# Mutations in an antibody Fv directed at CspD

The target was the cold shock-like protein CspD from Pseudomonadota.

Target sequence: MPTGTVKWFNNAKGFGFILPEGGGEDLFAHYSSVEMDGYRTLKAGQPVSFDIEQGDKGLHAKHIRVLKTPASADDSESQDNEKAPNLEDHLITES

Starting Fv, numbered sequentially along each chain: VH: QVQLQESGGDLVKPGGSLRLSCAASGFTDQLSTPNWVRQAPGKGLEWLSSINEMIGIINYADSVKGRFTISRDNAKNSLYLQMNSLRAEDTAVYYCAREVIEKKENQLETYWGQGTLVTVSS VL: QSALTQPPSASGSPGQSVTISCTGTSSDVGGLDFVSWYQQHPGKAPKLMIYEVSKRPSGVPDRFSGSKSGNTASLTVSGLQAEDEADYFCSSDENRTYVVFGGGTKLTVL

Predicted starting complex, target first:
């Protein structure tokens, strides 16, 4: 199963790029291809799994899933409830 | 140097059709989202439509959905707006705009053409 | 699809600061960090001054700044200069699908 790390993701525009594990061409990632509950977004540095498709302007990541990181053992599971971000007050990191 | 040039604006009667074009030059290895935006005389800006160039997702404002069709020709680096069933309230300067983000870093730029005037009048 | 609310006019003297507001809803300005500000001089196309609430594109002076609180975004122009006299429009994405603009603010430099 292909895996990699989010290089950057522009939450305002809903797309970014993934660095595939082992190198190679950066993969285009659109929020519609992100499989998660609630608001679909990614953050730089997140480990992800995906399928790779050839698009007209390069490689696309599809069926993107955020992987649980073992390096975040301190409190990673309890701090980020992705069920429903509060859109009235929630700011996606820096505005 | 990046340039956008709209064309095709004209005087038409209500119910008529026009096709606007936007030629782009000077864009290189960048991600872009072409848009159409209009400005009625003495009024504010109104977004009309966009295409995500990477995946081809198209969105329309409710005011034009079903009457206007955005399209593109990648080989000519051109953007089009087919406008049907024109109404007096469609009278405006029509701009093409491109939102551009560099692949290597998350830096946004926006470029606009000079606009083309569409007048819908009896 | 809805419009964002801006005051129709604002003014300030050279060297002063002026703040222009842009009020939307939780579906646009308040819900996501998608606010942009455009400057438009008469007869010219709009120019992007601020994106993602507070970021400046290359070449925009740092006397232009942006912020947001709740459903209201603000553009502040400090050190006001004569060339800052223009129309200013805010925009926001609505649910990553639509773009909504404010009605515009005419900034006069006294």

Nothing was measured at the bench; all structures and effects on binding are a model's predictions.

## Heavy Leu31Val + light Asn95Asp

This mutant was a better predicted binder than the starting design and became the current lead. In CDR-H1, the shorter valine kept leucine's contacts with target Phe15, Phe17 and Phe28 while the pose shifted. Light position 95 had no stable contact in either form. Valine may have let the aromatic patch sit more comfortably, but the contacts alone did not explain the gain.

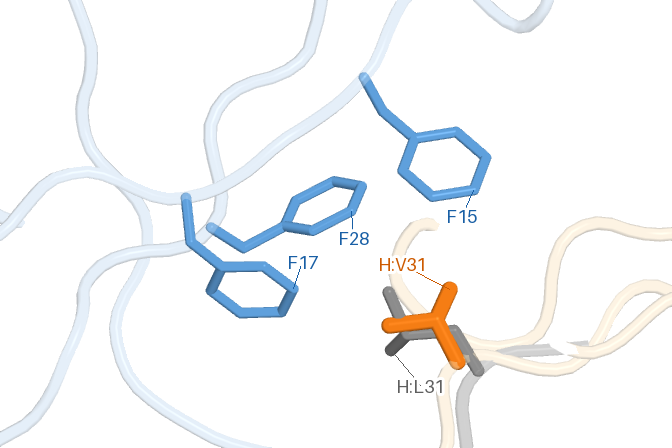
Heavy Leu31Val, with the old side chain in gray, the new one in orange, and target Phe15, Phe17 and Phe28 in blue. The close-ups each come from a single predicted structure, whose polar contacts are dashed; only those that persist from model to model count as bonds in the text.

## Heavy Ile55Leu + heavy Ile101Gly + light Asp93Asn

The result was a poorer predicted binder, and it was set aside. Heavy Leu55 still lay against target Phe28 and His30, but glycine in CDR-H3 gave up isoleucine's packing with target Trp8 and Phe15. Neutral light Asn93 traded a salt bridge to target Lys13 for a hydrogen bond to the backbone of target Ala12. Either loss could have outweighed a new contact between heavy Leu108 and target Lys13.

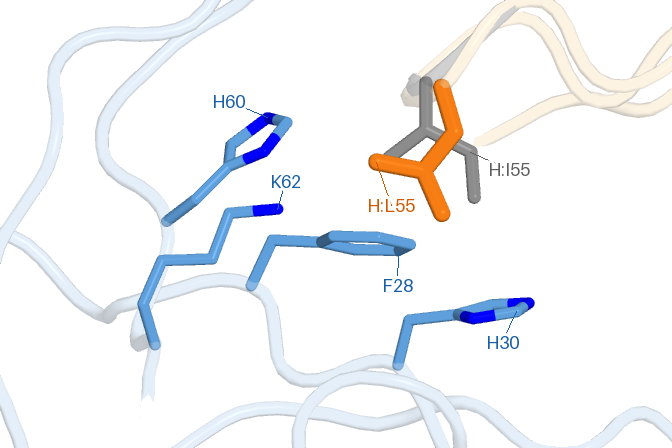
Heavy Ile55Leu beside target Phe28, His30, His60 and Lys62.

## Heavy Asn106Glu + light Phe34Asp

This pair made a far poorer predicted binder than the current lead. Heavy Asn106 had rested against target Trp8 and hydrogen-bonded to target Asn10, while light Phe34 had covered target Ala12 and Lys13. The mutant could not be placed reliably, so its contacts were unknown. Burying new carboxylates where neutral side chains had fitted was one plausible cost.

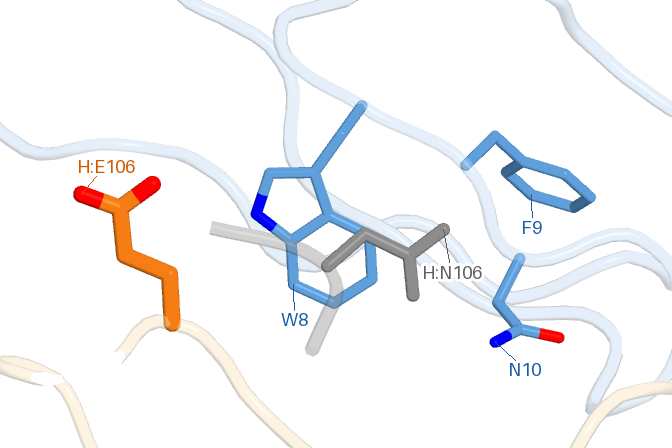
Heavy Asn106Glu with target Trp8, Phe9 and Asn10.

## Heavy Asn52Gly + heavy Ile57Phe + light Phe34Leu

The mutant was a much poorer predicted binder and was dropped. In CDR-H2, heavy Asn52 had only grazed target Phe15, and heavy Ile57 target His30. No dependable pose emerged to show what changed. Glycine may have loosened the loop, the added ring may have crowded it, or light Leu34 may have fitted less well over target Ala12 and Lys13.

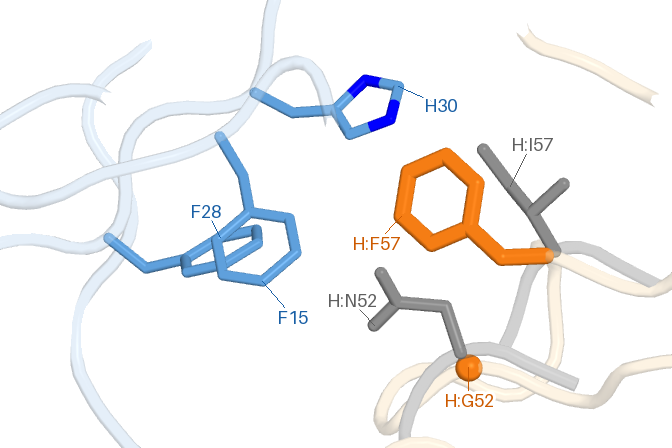
Heavy Ile57Phe + heavy Asn52Gly near target Phe15, Phe28 and His30.

## Heavy Asn52Asp + heavy Glu53Asp + heavy Glu105Tyr

These mutations gave a poorer predicted binder and were not kept. Heavy Asp53 preserved the salt bridge to target Lys57, and heavy Tyr105 stayed at the fringe of target Trp8. As the pose moved, the faint contact at heavy 52 passed from target Phe15 to His30, and heavy Lys103 lost a backbone hydrogen bond to target Lys7. A charge at heavy 52 may have suited the aromatic surroundings poorly.

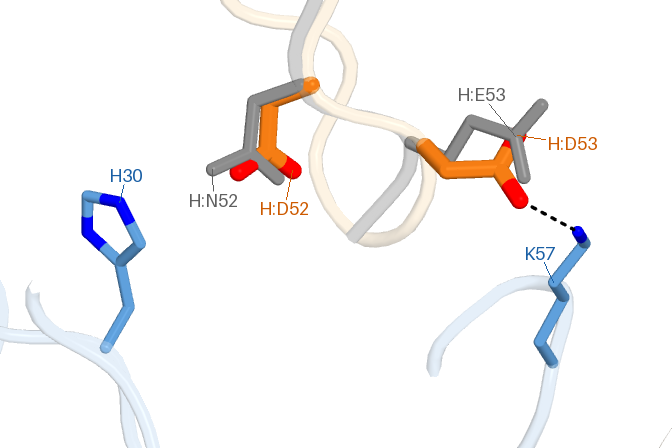
Heavy Glu53Asp + heavy Asn52Asp with target His30 and Lys57.

## Heavy Asn52Leu + light Gly30Arg

A better predicted binder resulted, and it took over as the current lead. Heavy Leu52 packed against target Phe15, which asparagine had hardly reached. In CDR-L1, light Arg30 reached target Tyr39 from a previously idle position. Hydrophobic burial and arginine's tendency to lie along aromatic rings could both have helped.

In the adjusted pose, light Phe34 exchanged target Lys13 for Asn11, and light Glu52 gained a contact with target Ala12 as light Leu32 lost one. The salt bridge from heavy Glu53 to target Lys57 also disappeared, suggesting that it was dispensable.

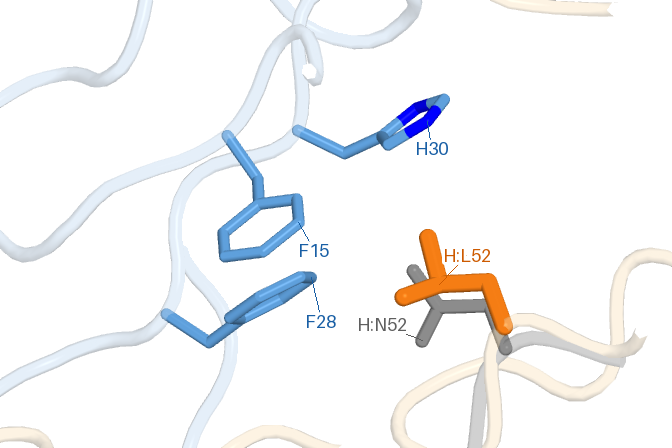
Heavy Asn52Leu beside target Phe15, Phe28 and His30.

## Heavy Glu102Val + light Phe34Val + light Glu52Met

This combination was a far poorer predicted binder, leaving the current lead in place. Light Val34 only brushed target Ala12, where phenylalanine had covered both Asn11 and Ala12. Light Met52 lost glutamate's hydrogen bond to target Asn10 and its packing with Ala12, and heavy Val102 lost a faint contact with target Trp8.

The pose also shifted, separating heavy Val31 from target Phe28 and breaking the backbone bond from heavy Lys103 to target Lys7. A short, branched residue at light 34 may have supported the target loop badly, though no mutation was isolated.

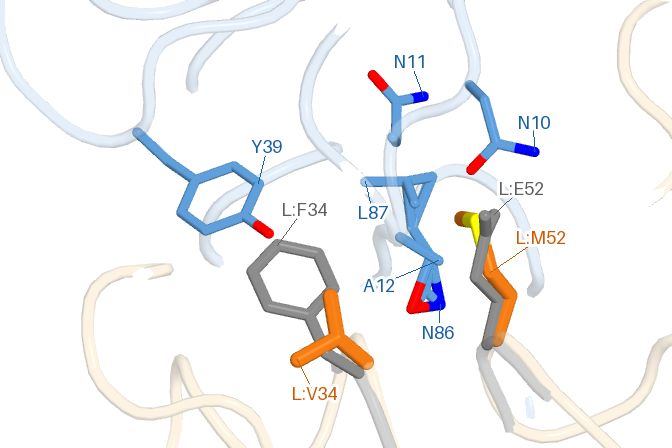
Light Glu52Met + light Phe34Val near target Asn10, Asn11, Ala12 and Tyr39.

## Heavy Glu53Ile + light Phe34Gln + light Asp93Glu

Predicted binding was about the same, and the current lead stayed. Despite a change in pose, light Gln34 still lay on target Ala12, though no longer on Asn11. Light Glu93 kept the salt bridge to target Lys13 and added packing against it, while heavy 53 remained marginal to target Lys57. In this combination, light 34 did not need an aromatic ring.

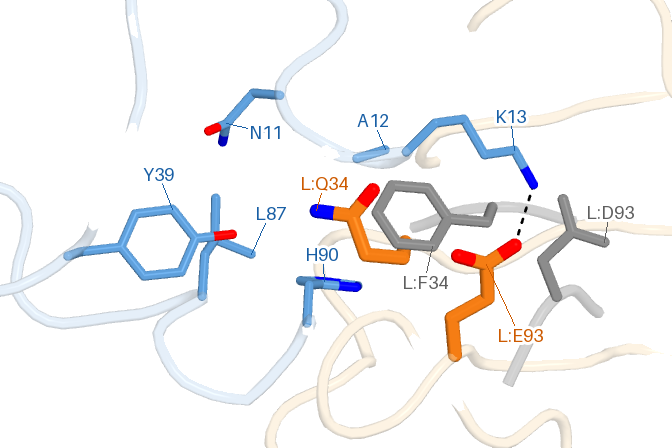
Light Phe34Gln + light Asp93Glu with target Asn11, Ala12, Lys13 and Tyr39.

## Heavy Glu105Tyr + light Asp95Glu + light Arg96Gln

The mutant was a far poorer predicted binder and was discarded. In CDR-L3, light Arg96 had hydrogen-bonded to target Asn11 and Tyr39 and to the backbones of Asn11 and Arg40, while nestling against target Gly14, Tyr31 and Tyr39. In a shifted pose, the shorter glutamine merely skimmed target Asn11, Ala12 and Tyr39. The other mutated residues had been peripheral, so emptying this site was the likeliest cause.

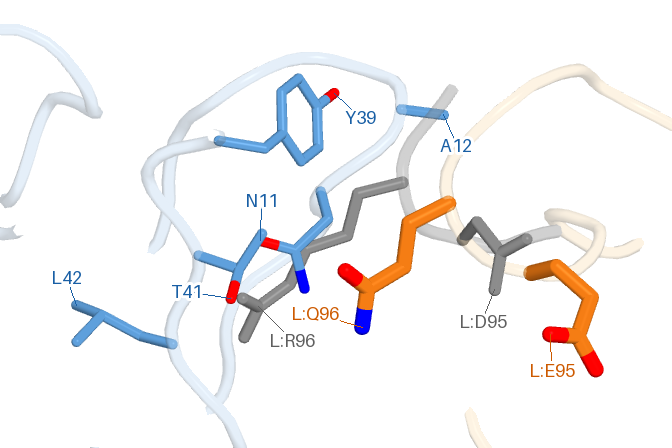
Light Arg96Gln + light Asp95Glu near target Asn11, Ala12, Tyr39 and Thr41.

## Heavy Val31Gly + light Arg96Tyr

Together these made a much poorer predicted binder, and neither was adopted. Glycine removed the side chain that had met target Phe15, Phe17 and Phe28, while tyrosine replaced the arginine bonded to target Asn11, Tyr39 and Arg40. With both sites altered and no trustworthy pose, this mutant alone could not show which mattered more.

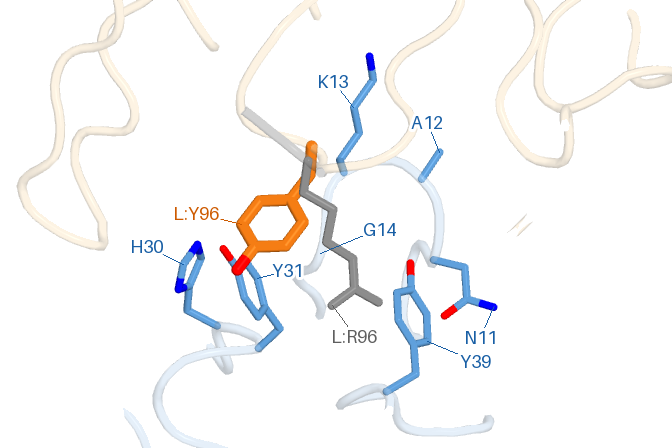
Light Arg96Tyr among target Asn11, Gly14, Tyr31 and Tyr39.

## Heavy Leu52Met + light Glu52Asp

This was a comparable predicted binder and did not displace the current lead. Heavy Met52 extended the packing from target Phe15 to Phe28 and His30, and heavy Glu53 regained its salt bridge to target Lys57. The shorter light Asp52, in CDR-L2, lost the hydrogen bond to target Asn10 and scarcely met Ala12. The effects may have cancelled, or each may have been small.

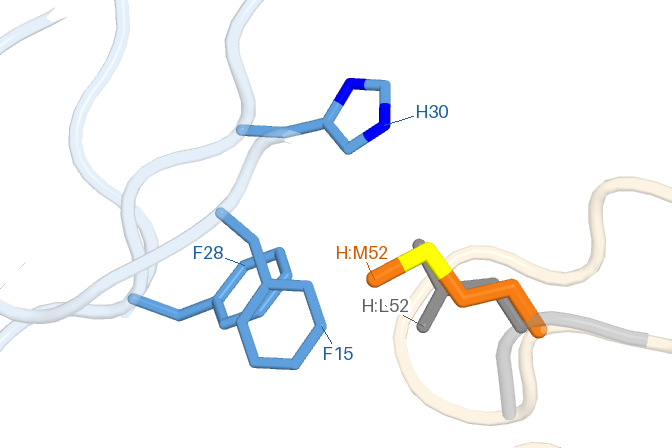
Heavy Leu52Met with target Phe15, Phe28 and His30.

## Heavy Met54Trp + light Arg96Asp

A far poorer predicted binder came of this pair, and the current lead was retained. No reliable pose was found. Heavy Met54 had lain against target Phe28 and Lys57, where a rigid indole may have been too bulky. At light 96, a short, acidic side chain probably could not reproduce arginine's reach to target Tyr31 and Tyr39 or donate its hydrogen bonds.

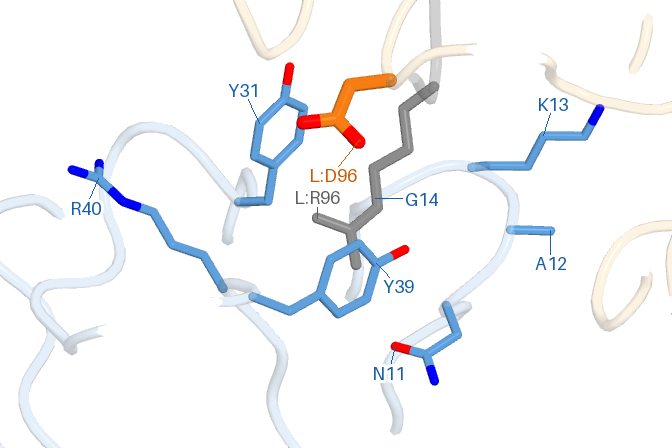
Light Arg96Asp near target Asn11, Tyr31, Tyr39 and Arg40.

## Heavy Met54Ile + light Val29Ala + light Thr97Lys

This mutant was a better predicted binder, and all its mutations were carried forward. Heavy Ile54 kept the contact with target Phe28 but let go of Lys57. Light 29 made no lasting contact before or after, and light 97 stayed at the edge of target Tyr31. Isoleucine's lower flexibility might have helped, but the contacts offered no clear explanation.

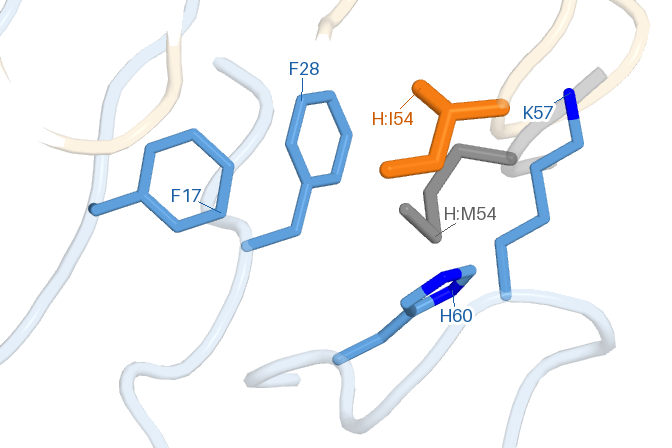
Heavy Met54Ile beside target Phe17, Phe28, Lys57 and His60.

## Heavy Asp29Ala + heavy Thr33Ile + heavy Ile101Trp

These mutations produced a better predicted binder, which became the current lead. Heavy Ile33 packed against target Lys13 and Phe15, where threonine had made no stable contact. Heavy Trp101 kept target Trp8 and Phe15 and exchanged Asn10 for Lys13, while heavy 29 stayed off the interface. Light Asp93 also gained packing with target Lys13, and light Glu52 lost it with Ala12. More nonpolar surface around the target's rings and lysine stem plausibly helped, although the individual contributions were not separated.

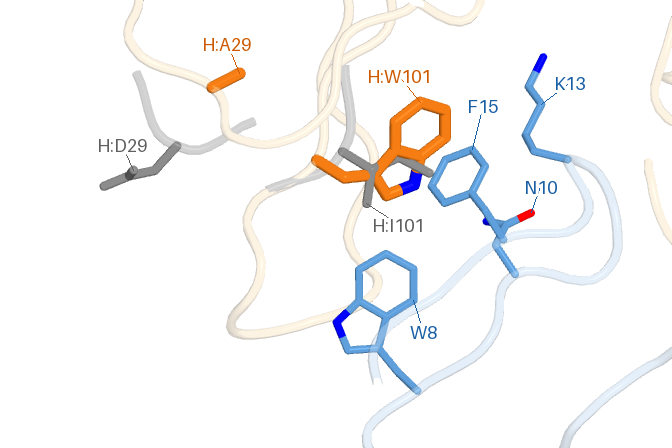
Heavy Ile101Trp + heavy Asp29Ala with target Trp8, Asn10, Lys13 and Phe15.

## Heavy Ile54Thr + light Arg96Tyr

The mutant was roughly level with the current lead in predicted binding and was not taken up. Heavy Thr54 still met target Phe28. Light Tyr96 filled much of arginine's site, against target Asn11, Lys13, Gly14, Tyr31 and Tyr39, and also reached Pro85. It lost the hydrogen bonds to target Asn11 and Tyr39, but kept the bond to the Arg40 backbone and added one to Thr41.

Near the target's C-terminus, heavy Gly56 and Ile58 formed backbone hydrogen bonds with target Glu94 and Ile92, respectively, and heavy Ile57 met target Leu91. These contacts may have offset some loss. Tyrosine's acceptance here pointed toward heavy Val31Gly as the earlier liability, although the backgrounds differed.

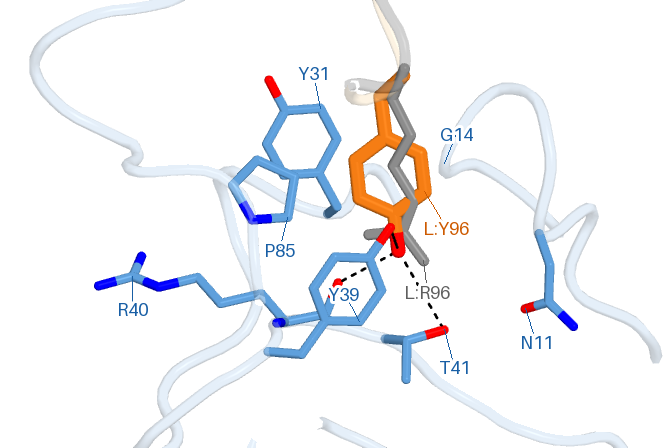
Light Arg96Tyr with target Asn11, Tyr31, Tyr39, Arg40 and Thr41.

## Heavy Ile57Leu + heavy Glu99Asp

Predicted binding hardly changed, so the current lead stood. Heavy Leu57, like isoleucine, only grazed target His30. Shortening the acid at heavy 99 broke its salt bridge to target Lys13 with little apparent cost, perhaps because light Asp93 also paired with that lysine.

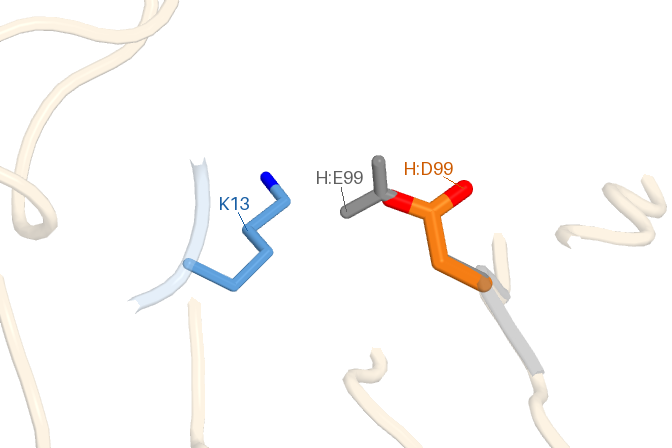
Heavy Glu99Asp beside target Lys13.

## Heavy Glu105Asp + light Glu52Pro + light Asp93Glu

This was a similar predicted binder and was not carried forward. Light Glu93 preserved the packing with target Ala12 and Lys13 and the salt bridge to the latter, while heavy 105 remained marginal to target Trp8. Light Pro52 lost the hydrogen bond to target Asn10, but neighboring light Tyr51 supplied one, which may have compensated.

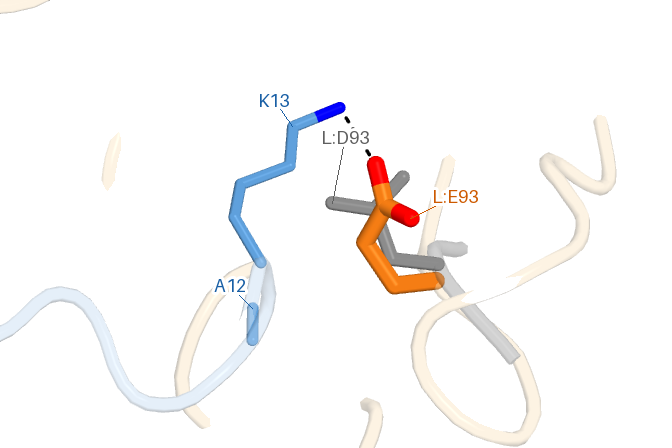
Light Asp93Glu with target Ala12 and Lys13.

## The final design

The best design, a far better predicted binder than the start, carried heavy Asp29Ala + Leu31Val + Thr33Ile + Asn52Leu + Met54Ile + Ile101Trp and light Val29Ala + Gly30Arg + Asn95Asp + Thr97Lys. Its interface was modelled with confidence.

Final sequence: VH: QVQLQESGGDLVKPGGSLRLSCAASGFTAQVSIPNWVRQAPGKGLEWLSSILEIIGIINYADSVKGRFTISRDNAKNSLYLQMNSLRAEDTAVYYCAREVWEKKENQLETYWGQGTLVTVSS VL: QSALTQPPSASGSPGQSVTISCTGTSSDARGLDFVSWYQQHPGKAPKLMIYEVSKRPSGVPDRFSGSKSGNTASLTVSGLQAEDEADYFCSSDEDRKYVVFGGGTKLTVL

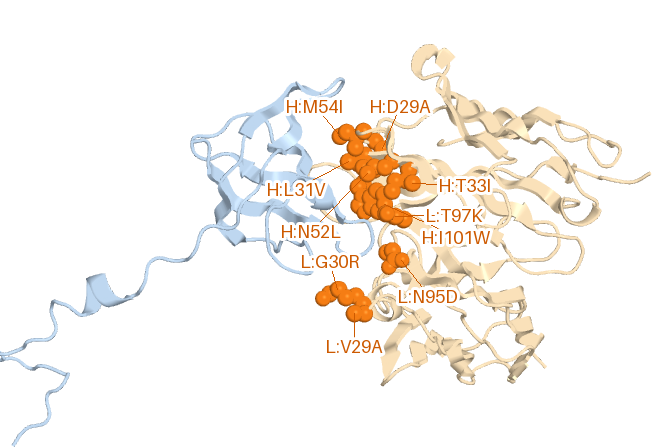
The final complex, with the target in pale blue, the binder in pale orange and side chains that differ from the start as orange spheres.

## What CspD wants from a binder

The predictions favored nonpolar cover for target Trp8, Phe15, Phe17 and Phe28. Heavy Val31, Ile33, Leu52, Ile54 and Ile55 supplied aliphatic packing, and heavy Trp101 a broad ring. Methionine at heavy 52 and threonine at heavy 54 were tolerated. At the rim, heavy Lys103 made backbone hydrogen bonds with target Lys7 and Trp8 and a salt bridge to target Glu25, while neutral heavy Asn106 bonded to target Asn10.

On the light chain, the predictions favored a large hydrogen-bond donor at 96 beside target Tyr31 and Tyr39: arginine or, in one background, tyrosine. They also favored an acid at light 93 for target Lys13, phenylalanine or glutamine at light 34 over target Ala12, and arginine at light 30 against target Tyr39. The polar contacts of heavy Glu53, heavy Glu99 and light Glu52 appeared replaceable.

Because mutations always came in groups, the liabilities were inferred. The predictions argued against glycine at heavy 31, 52 or 101, acids at heavy 52 or 106, aspartate, leucine or valine at light 34, and glutamine or aspartate at light 96. Large aromatics at heavy 54 or 57 also remained suspect.